# Working through a minibinder interface on a PAS domain-containing protein

Target sequence: MASDRLMTSTQAHLSDADPRILDFLNAWRAARRGNEIVPLKKNFDPMRVPTLLQFMWLYRFDPSNGNYLCRLAGEEVNAAWGYSIKGKSLAQIVGPVDYPTVLKRWHMITNTPLVQYGTARERLTEQTTQQAERMLVPLKDTSGATSYVLGVSLYRYVNFEPVHIPPLSGNIVRIACADIG

Starting binder sequence: MTPEEQKFLLESFNGLQPLMKKLGKEYLEGKKTKEEGRQIAIDYMKEKQGKAYADLTRNLFDWHIEMIQN

Co-folded model of the target and the binder:
Amino acid sequence: MASDRLMTSTQAHLSDADPRILDFLNAWRAARRGNEIVPLKKNFDPMRVPTLLQFMWLYRFDPSNGNYLCRLAGEEVNAAWGYSIKGKSLAQIVGPVDYPTVLKRWHMITNTPLVQYGTARERLTEQTTQQAERMLVPLKDTSGATSYVLGVSLYRYVNFEPVHIPPLSGNIVRIACADIG
Amino acid sequence: MTPEEQKFLLESFNGLQPLMKKLGKEYLEGKKTKEEGRQIAIDYMKEKQGKAYADLTRNLFDWHIEMIQN
């Protein structure tokens, strides 16, 4: 059987990505059925990426309050934030300064729909910044609404000194889900 | 992870996929709690592969239950 990692145009956009990012994307692609553009959450199989579970996180959009709630996060994600993020809202985790920007991006992911990949520096505490290589993918609930954002964050740097809020990286890749083979 | 390590991990979890499906169904039907199902999965892996995979099995179970529920 040919490897699901052969994604001709998508590979060109992700040529510098950690191979584990490609494994995550391929697990998401494998969850598709028939001609689906965005797979159902229930069809995503964690057994395809057992070594990524500690880096993965899942949020659900709650239309009653217009926010995302963290449903589950791996141990390395919690460690990077310095506390367990399960059950917390996106607003609580990223804070009021960053929340409007992050919310707008997440709406792009679910509404287009698209896959987002990039590296960014994130302020995790007043004293720490770390660089994360992230991929974010949309998932549908059983009603067919694109209400989930599933992500993987690979952390490579932790700054223990007081930090500025760094500018976002200009190397953010967005790929419409319809263009992912 | 090397291809050899990936193959070893998959073989170590050989029976785990059908067990996860069964436990997930029993949870959704209310026949077992999450804790009961998690412990069954952990015990299965301890018997097959020893204690080294208990944390990974717990994580796989918790992610499986999350993905299949609404």
């Amino acid at each position: 059987m040919a490897s699901d990692r052969l994604m001709t145009s998508t590979q060109a956009h992700l040529s510098d990505a950690d191979p584990r990012i490609l494994d995550f994307l391929n697990a998401w692609r494998a969850a598709r059925r028939g001609n689906e553009i965005v797979p159902l959450k229930k069809n995503f199989d964690p057994m395809r990426v057992p070594t990524l579970l500690q880096f993965m996180w899942l949020y659900r959009f709650d239309p009653s309050n217009g926010n995302y709630l963290c449903r589950l996060a791996g141990e390395e994600v919690n460690a990077a934030w310095g506390y367990s993020i399960k059950g917390k809202s996106l607003a609580q985790i990223v804070g009021p300064v960053d929340y409007p920007t992050v919310l707008k991006r997440w709406h792009m992911i679910t509404n287009t729909p698209l896959v987002q990949y990039g590296t960014a520096r994130e302020r995790l505490t007043e004293q720490t910044t770390q660089q994360a290589e992230r991929m974010l993918v949309p998932l549908k609930d059983t009603s067919g609404a694109t209400s989930y954002v599933l992500g993987v964050s690979l952390y490579r740097y932790v700054n223990f000194e007081p930090v500025h809020i760094p500018p976002l990286s200009g190397n953010i890749v967005r790929i419409a889900c319809a263009d992912i083979g | 992870m090397t291809p050899e390590e990936q193959k070893f991990l998959l073989e170590s979890f050989n029976g785990l996929q059908p067990l996860m499906k069964k436990l997930g169904k029993e949870y959704l039907e209310g026949k077992k709690t999450k804790e009961e199902g998690r412990q069954i999965a952990i015990d299965y892996m301890k018997e097959k592969q020893g204690k080294a995979y208990a944390d990974l099995t717990r994580n796989l179970f918790d992610w499986h239950i999350e993905m299949i529920q609404n």

The target is a PAS domain-containing protein from Rhodospirillales, possibly a single domain of it. Its site is a largely hydrophobic surface that includes F44, P46, M47, P50, L53, M56, L58, L72 and L150, bordered by the charged K41, K42, D45 and R71. The 70-residue binder meets it mainly through helix 3, with further contacts from helix 1 and the chain ends.

All structures and binding effects here are computed estimates, untested by experiment. Each candidate is compared with the template, the best design so far, and its substitutions carry forward only if it becomes the new template. Below, target residues are always marked as such, and all others belong to the binder.

## Helix 1 and the end of helix 3

Problem: F13 grazes target M47, while Q17 rests against that methionine and hydrogen-bonds to target D45. K48 and Y53 make no steady contact. What do F13V, Q17D, K48E and Y53F do together?

Solution: The combination is predicted to be deleterious. V13 packs against target M47 and P50, but D17 loses both glutamine contacts and puts a negative charge near target D45. Repulsion is a plausible cause, though this candidate cannot separate the four substitutions.

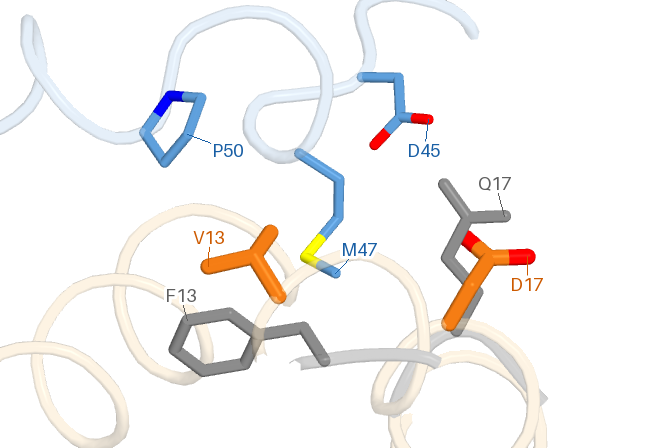
F13V and Q17D beside target D45, M47 and P50, with old side chains gray, new ones orange and target residues blue. Dashes in these pictures mark polar contacts in a single prediction; the text counts only contacts that most of the models share.

Problem: Y27, in helix 1, has no lasting contact with the target. Does Y27I matter?

Solution: It is expected to hurt. I27 also stays clear of the target, while W63 and N70 gain hydrogen bonds to target L53 and R71, respectively. These contacts do not explain the result.

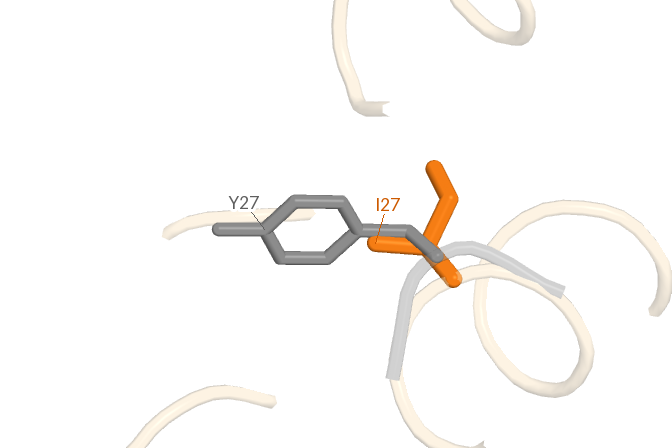
Y27I, with no target residue near enough to draw.

Problem: M67, in helix 3, nestles against target K41, F44 and P46, and its backbone hydrogen-bonds to target K41 and K42. What follows from M67D?

Solution: The predicted effect is strongly negative. D67 forms a salt bridge with target K41 but loses target F44 and P46 and the backbone bonds. The binder shifts, and Q17 and N59 lose their contacts. An ion pair probably cannot replace a nonpolar side chain on this hydrophobic patch.

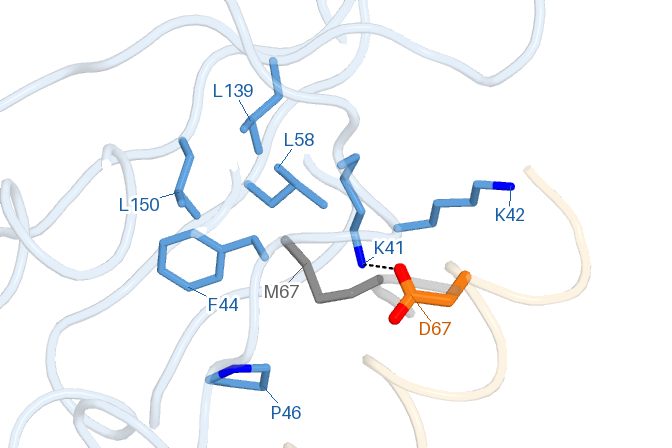
M67D among target K41, K42, F44, P46 and L150.

Problem: Q17 hydrogen-bonds to target D45 and touches target M47. How does Q17D fare alone?

Solution: It is predicted to be deleterious. D17 still touches target M47, but the hydrogen bond gives way to two neighboring carboxylates, which likely repel each other.

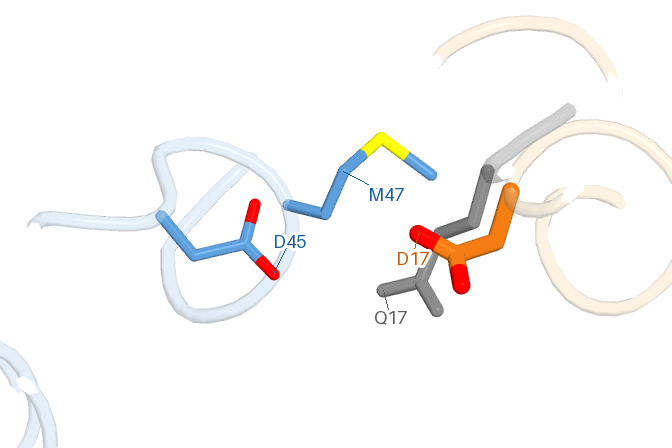
Q17D beside target D45 and M47.

Problem: I68, at the end of helix 3, only brushes target K41 and K42. What does I68M do?

Solution: This substitution is expected to hurt. M68 makes no steady contact, although M67 reaches target L150 and both W63 and N70 gain hydrogen bonds. The contacts offer no clear cause.

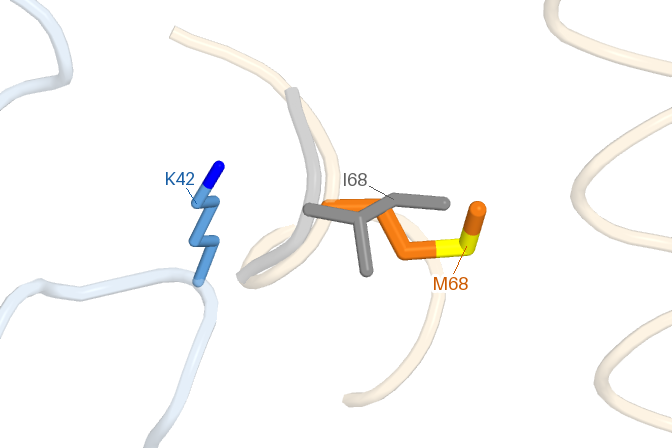
I68M near target K42.

Problem: F13, in helix 1, makes only glancing contact with target M47. What happens with F13M?

Solution: The change is predicted to be beneficial, and this candidate becomes the template. M13 now packs against target M47, perhaps because a flexible nonpolar chain settles there more easily than a rigid ring.

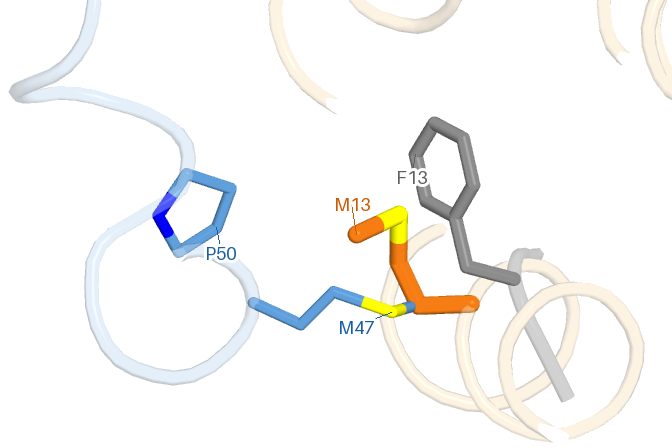
F13M beside target M47 and P50.

## The hydrophobic face of helix 3

Problem: In this template, M67 lies against target K41, F44, P46 and L150. How does M67F compare?

Solution: It is predicted to be neutral, so M67 stays. F67 keeps those contacts and the backbone bonds and adds target M56, while Q17 loses its hydrogen bond. Taken with M67D, this suggests that the position needs nonpolar bulk more than one particular shape.

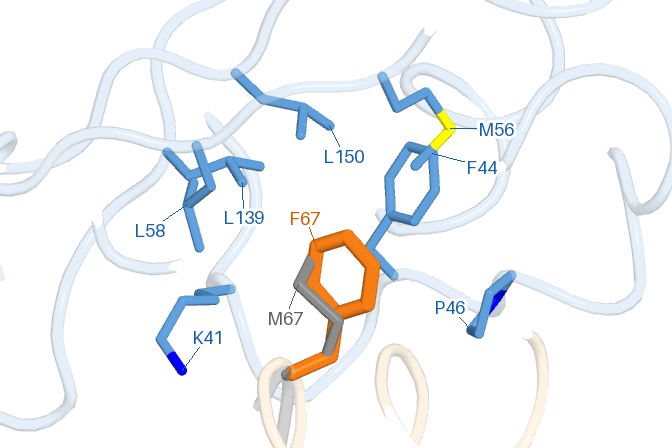
M67F among target K41, F44, P46, M56 and L150.

Problem: W63 spans target P46, L53, M56, W57, L58, L72 and L150. E66 forms salt bridges with target K41 and R71, M67 covers target F44 and P46, and I68 skims target K42. What comes of W63F, E66H, M67F and I68L together?

Solution: Their predicted effect is negative. The binder shifts, and F63 reaches target A73 and G74 but loses target P46, W57, L58 and L150. H66 touches only target L72, F67 loses the backbone bond to target K42, and L68 grazes target K41. The smaller ring at 63 may fill the site less well, but its effect is not isolated.

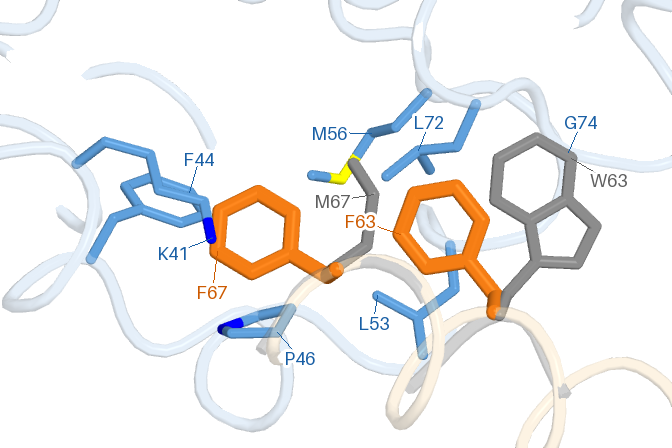
W63F and M67F near target F44, P46, L53, M56 and L72, with the old binder laid onto the new pose.

## Around target M47 and the charged rim

Problem: With M13 in place, Q17 still contacts target D45 and M47. What does Q17D do in this setting?

Solution: It is expected to hurt greatly. D17 again touches target M47 while bringing its charge close to target D45. The repeated pattern supports repulsion as the cause, though the contacts do not explain the larger penalty.

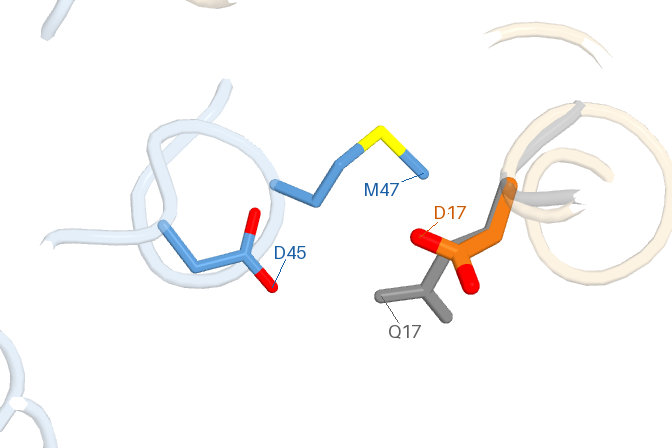
Q17D next to target D45 and M47.

Problem: L16, in helix 1, now scarcely reaches target M47. What is the effect of L16W?

Solution: The substitution is predicted to be deleterious, even though W16 and L10 both come to rest against target M47. The bulky ring may be hard to accommodate, but the contacts themselves show no cause.

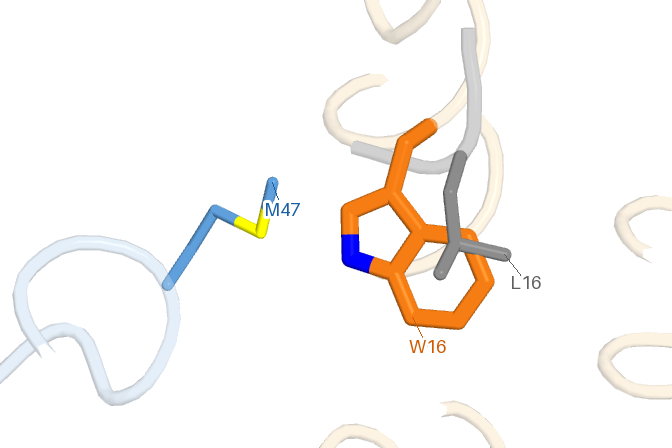
L16W beside target M47.

Problem: E66 pairs with the positive charges of target K41 and R71 and lies along target L58, R71 and L72. Does shortening it through E66D change anything?

Solution: The predicted effect is neutral, and E66 stays. D66 keeps the salt bridges and the backbone bond to target K41 but no longer reaches target L58 or L72. That packing appears dispensable here.

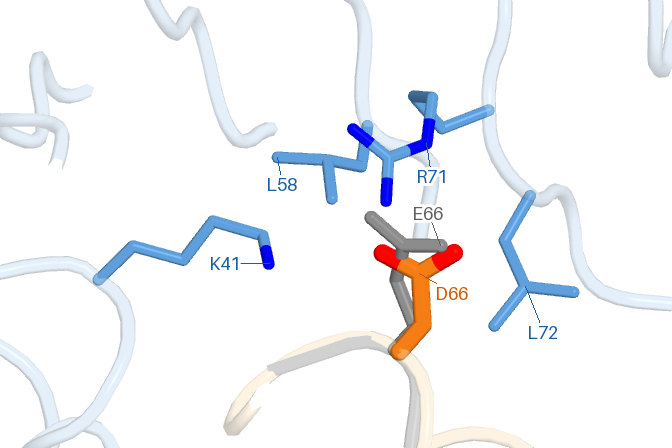
E66D among target K41, L58, R71 and L72.

Problem: Q17 has a polar partner in target D45 and a nonpolar one in target M47. How does Q17M fare?

Solution: It is expected to hurt. M17 keeps the contact with target M47 but loses the hydrogen bond. A nonpolar side chain may be a poorer neighbor than an amide for target D45.

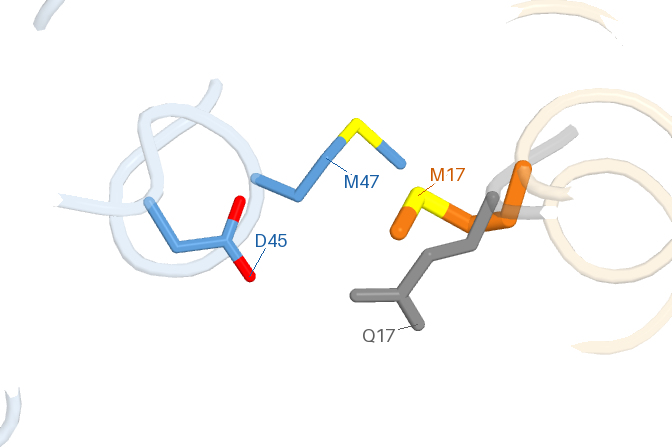
Q17M beside target D45 and M47.

## The middle of helix 3

Problem: L60 sits against target M47, P50 and L53, and M67 against target K41, F44, P46 and L150. L16 brushes target M47, and D62 brushes target L72. What results from L16V, L60T, D62E and M67V?

Solution: The set is predicted to be strongly deleterious. The binder cannot be placed reliably on the target, so its new contacts are unknown. Shrinking both L60 and M67 plausibly removes important packing, and the β-branched replacements suit helices less well, but no single substitution can be blamed.

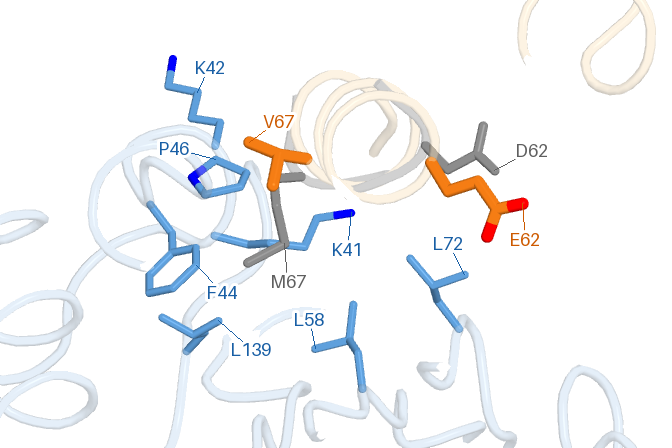
M67V and D62E with target K41, F44, P46, L58 and L72.

Problem: L56 leans on target P50. What does L56V bring?

Solution: Its predicted effect is negative. V56 has no steady contact, although M20 now touches target M47. Valine is probably too short to reach the proline ring.

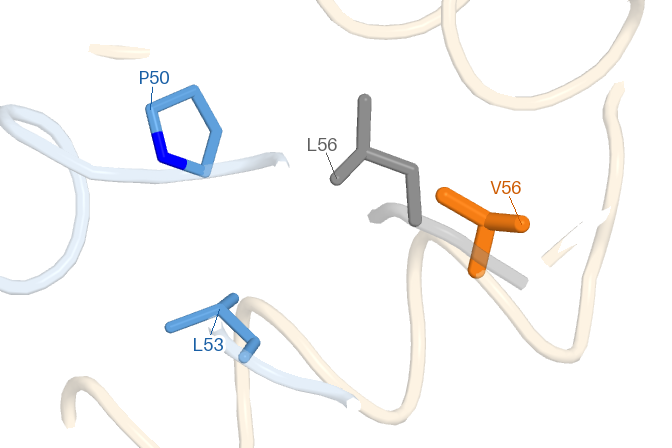
L56V near target P50 and L53.

## The edges of the interface

Problem: F8, in helix 1, makes no persistent contact with the target. Does F8H make a difference?

Solution: It is expected to help, and the candidate becomes the template. H8 makes no steady contact either, so the interface does not explain the gain. A more polar residue may simply suit this part of the binder.

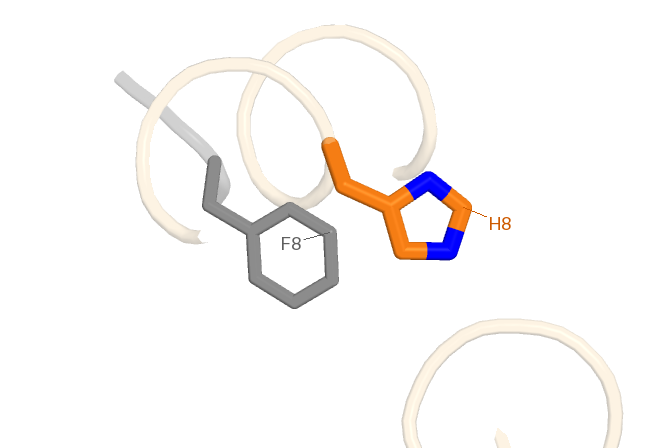
F8H, with the old binder laid onto the new pose and no target residue near enough to draw.

Problem: Q17 contacts target D45 and M47, and P18 and M20 have no steady target partner. Q69, in the tail, bonds to target K41 through its backbone. How do Q17N, P18K, M20L and Q69E act together?

Solution: They are predicted to be beneficial, and all four enter the template. N17 touches target M47 without bonding to target D45, so that hydrogen bond seems dispensable. K18 makes no steady contact, L20 grazes target M47, and E69 keeps the backbone bond. W63 gains a hydrogen bond to the backbone of target L53. Removing a proline may steady helix 1, and E69 may suit the positive rim, but the credit cannot be divided.

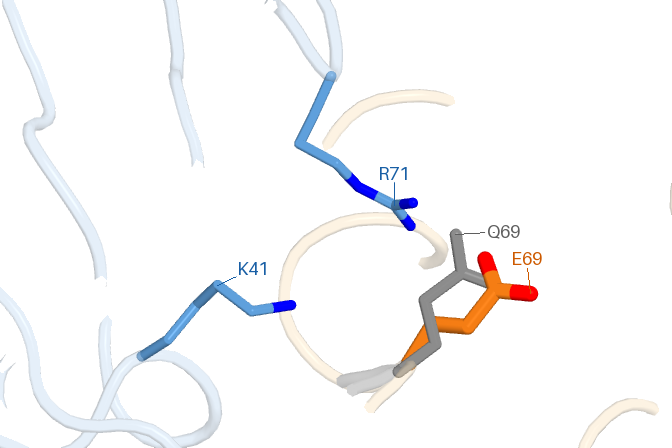
Q69E near target K41 and R71.

Problem: E66 still forms salt bridges with target K41 and R71. What happens when E66Q removes its charge?

Solution: The change is predicted to be neutral, and the template stands. Q66 loses the salt bridges but keeps the backbone bond to target K41 and the packing against target L58, R71 and L72. N70 trades target T142 for a backbone bond to target R71. Together with E66D, this suggests that either the charge or some of the packing can be spared.

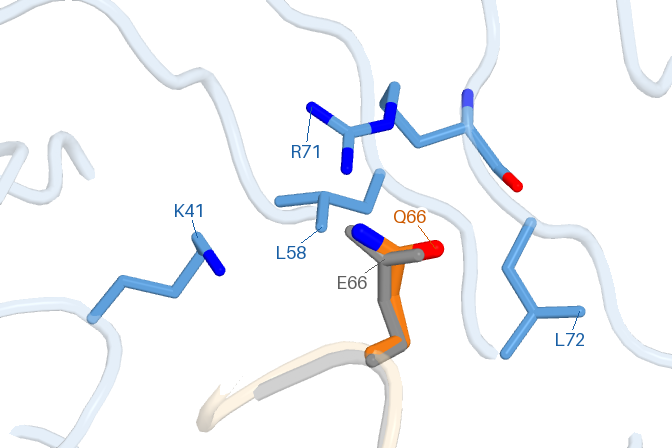
E66Q among target K41, L58, R71 and L72.

## The whole interface

The best design overall carries F8H, F13M, Q17N, P18K, M20L and Q69E, and is predicted to be a large improvement on the starting binder.

Final binder sequence: MTPEEQKHLLESMNGLNKLLKKLGKEYLEGKKTKEEGRQIAIDYMKEKQGKAYADLTRNLFDWHIEMIEN

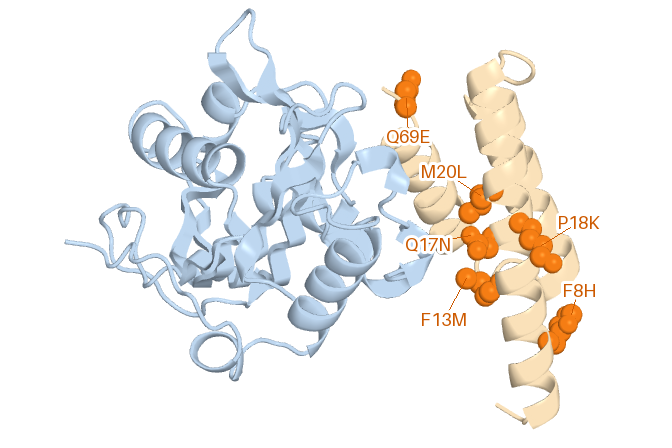
The final complex, with the target pale blue, the binder pale orange and side chains that differ from the start shown as orange spheres.

The predictions favor a helix that presents large nonpolar side chains to this target. W63 makes the broadest contact, L60 covers target P46, M47 and L53, and L56 reaches target P50 where valine falls short. The case for W63 and L60 is less direct, since they change only alongside other residues. Position 67 accepts methionine or phenylalanine against target F44 and P46.

At the rim, the backbone at positions 66, 67 and 69 holds target K41, and position 66 tolerates glutamate, aspartate or glutamine. Beside target M47, the predictions favor methionine at 13 and an uncharged amide at 17. Away from the contacts, they prefer histidine to phenylalanine at 8 and tyrosine to isoleucine at 27.

They disfavor tryptophan at 16 and methionine at 17 or 68. The clearest things to avoid are aspartate at 17, next to target D45, and aspartate at 67, where the target offers a hydrophobic patch.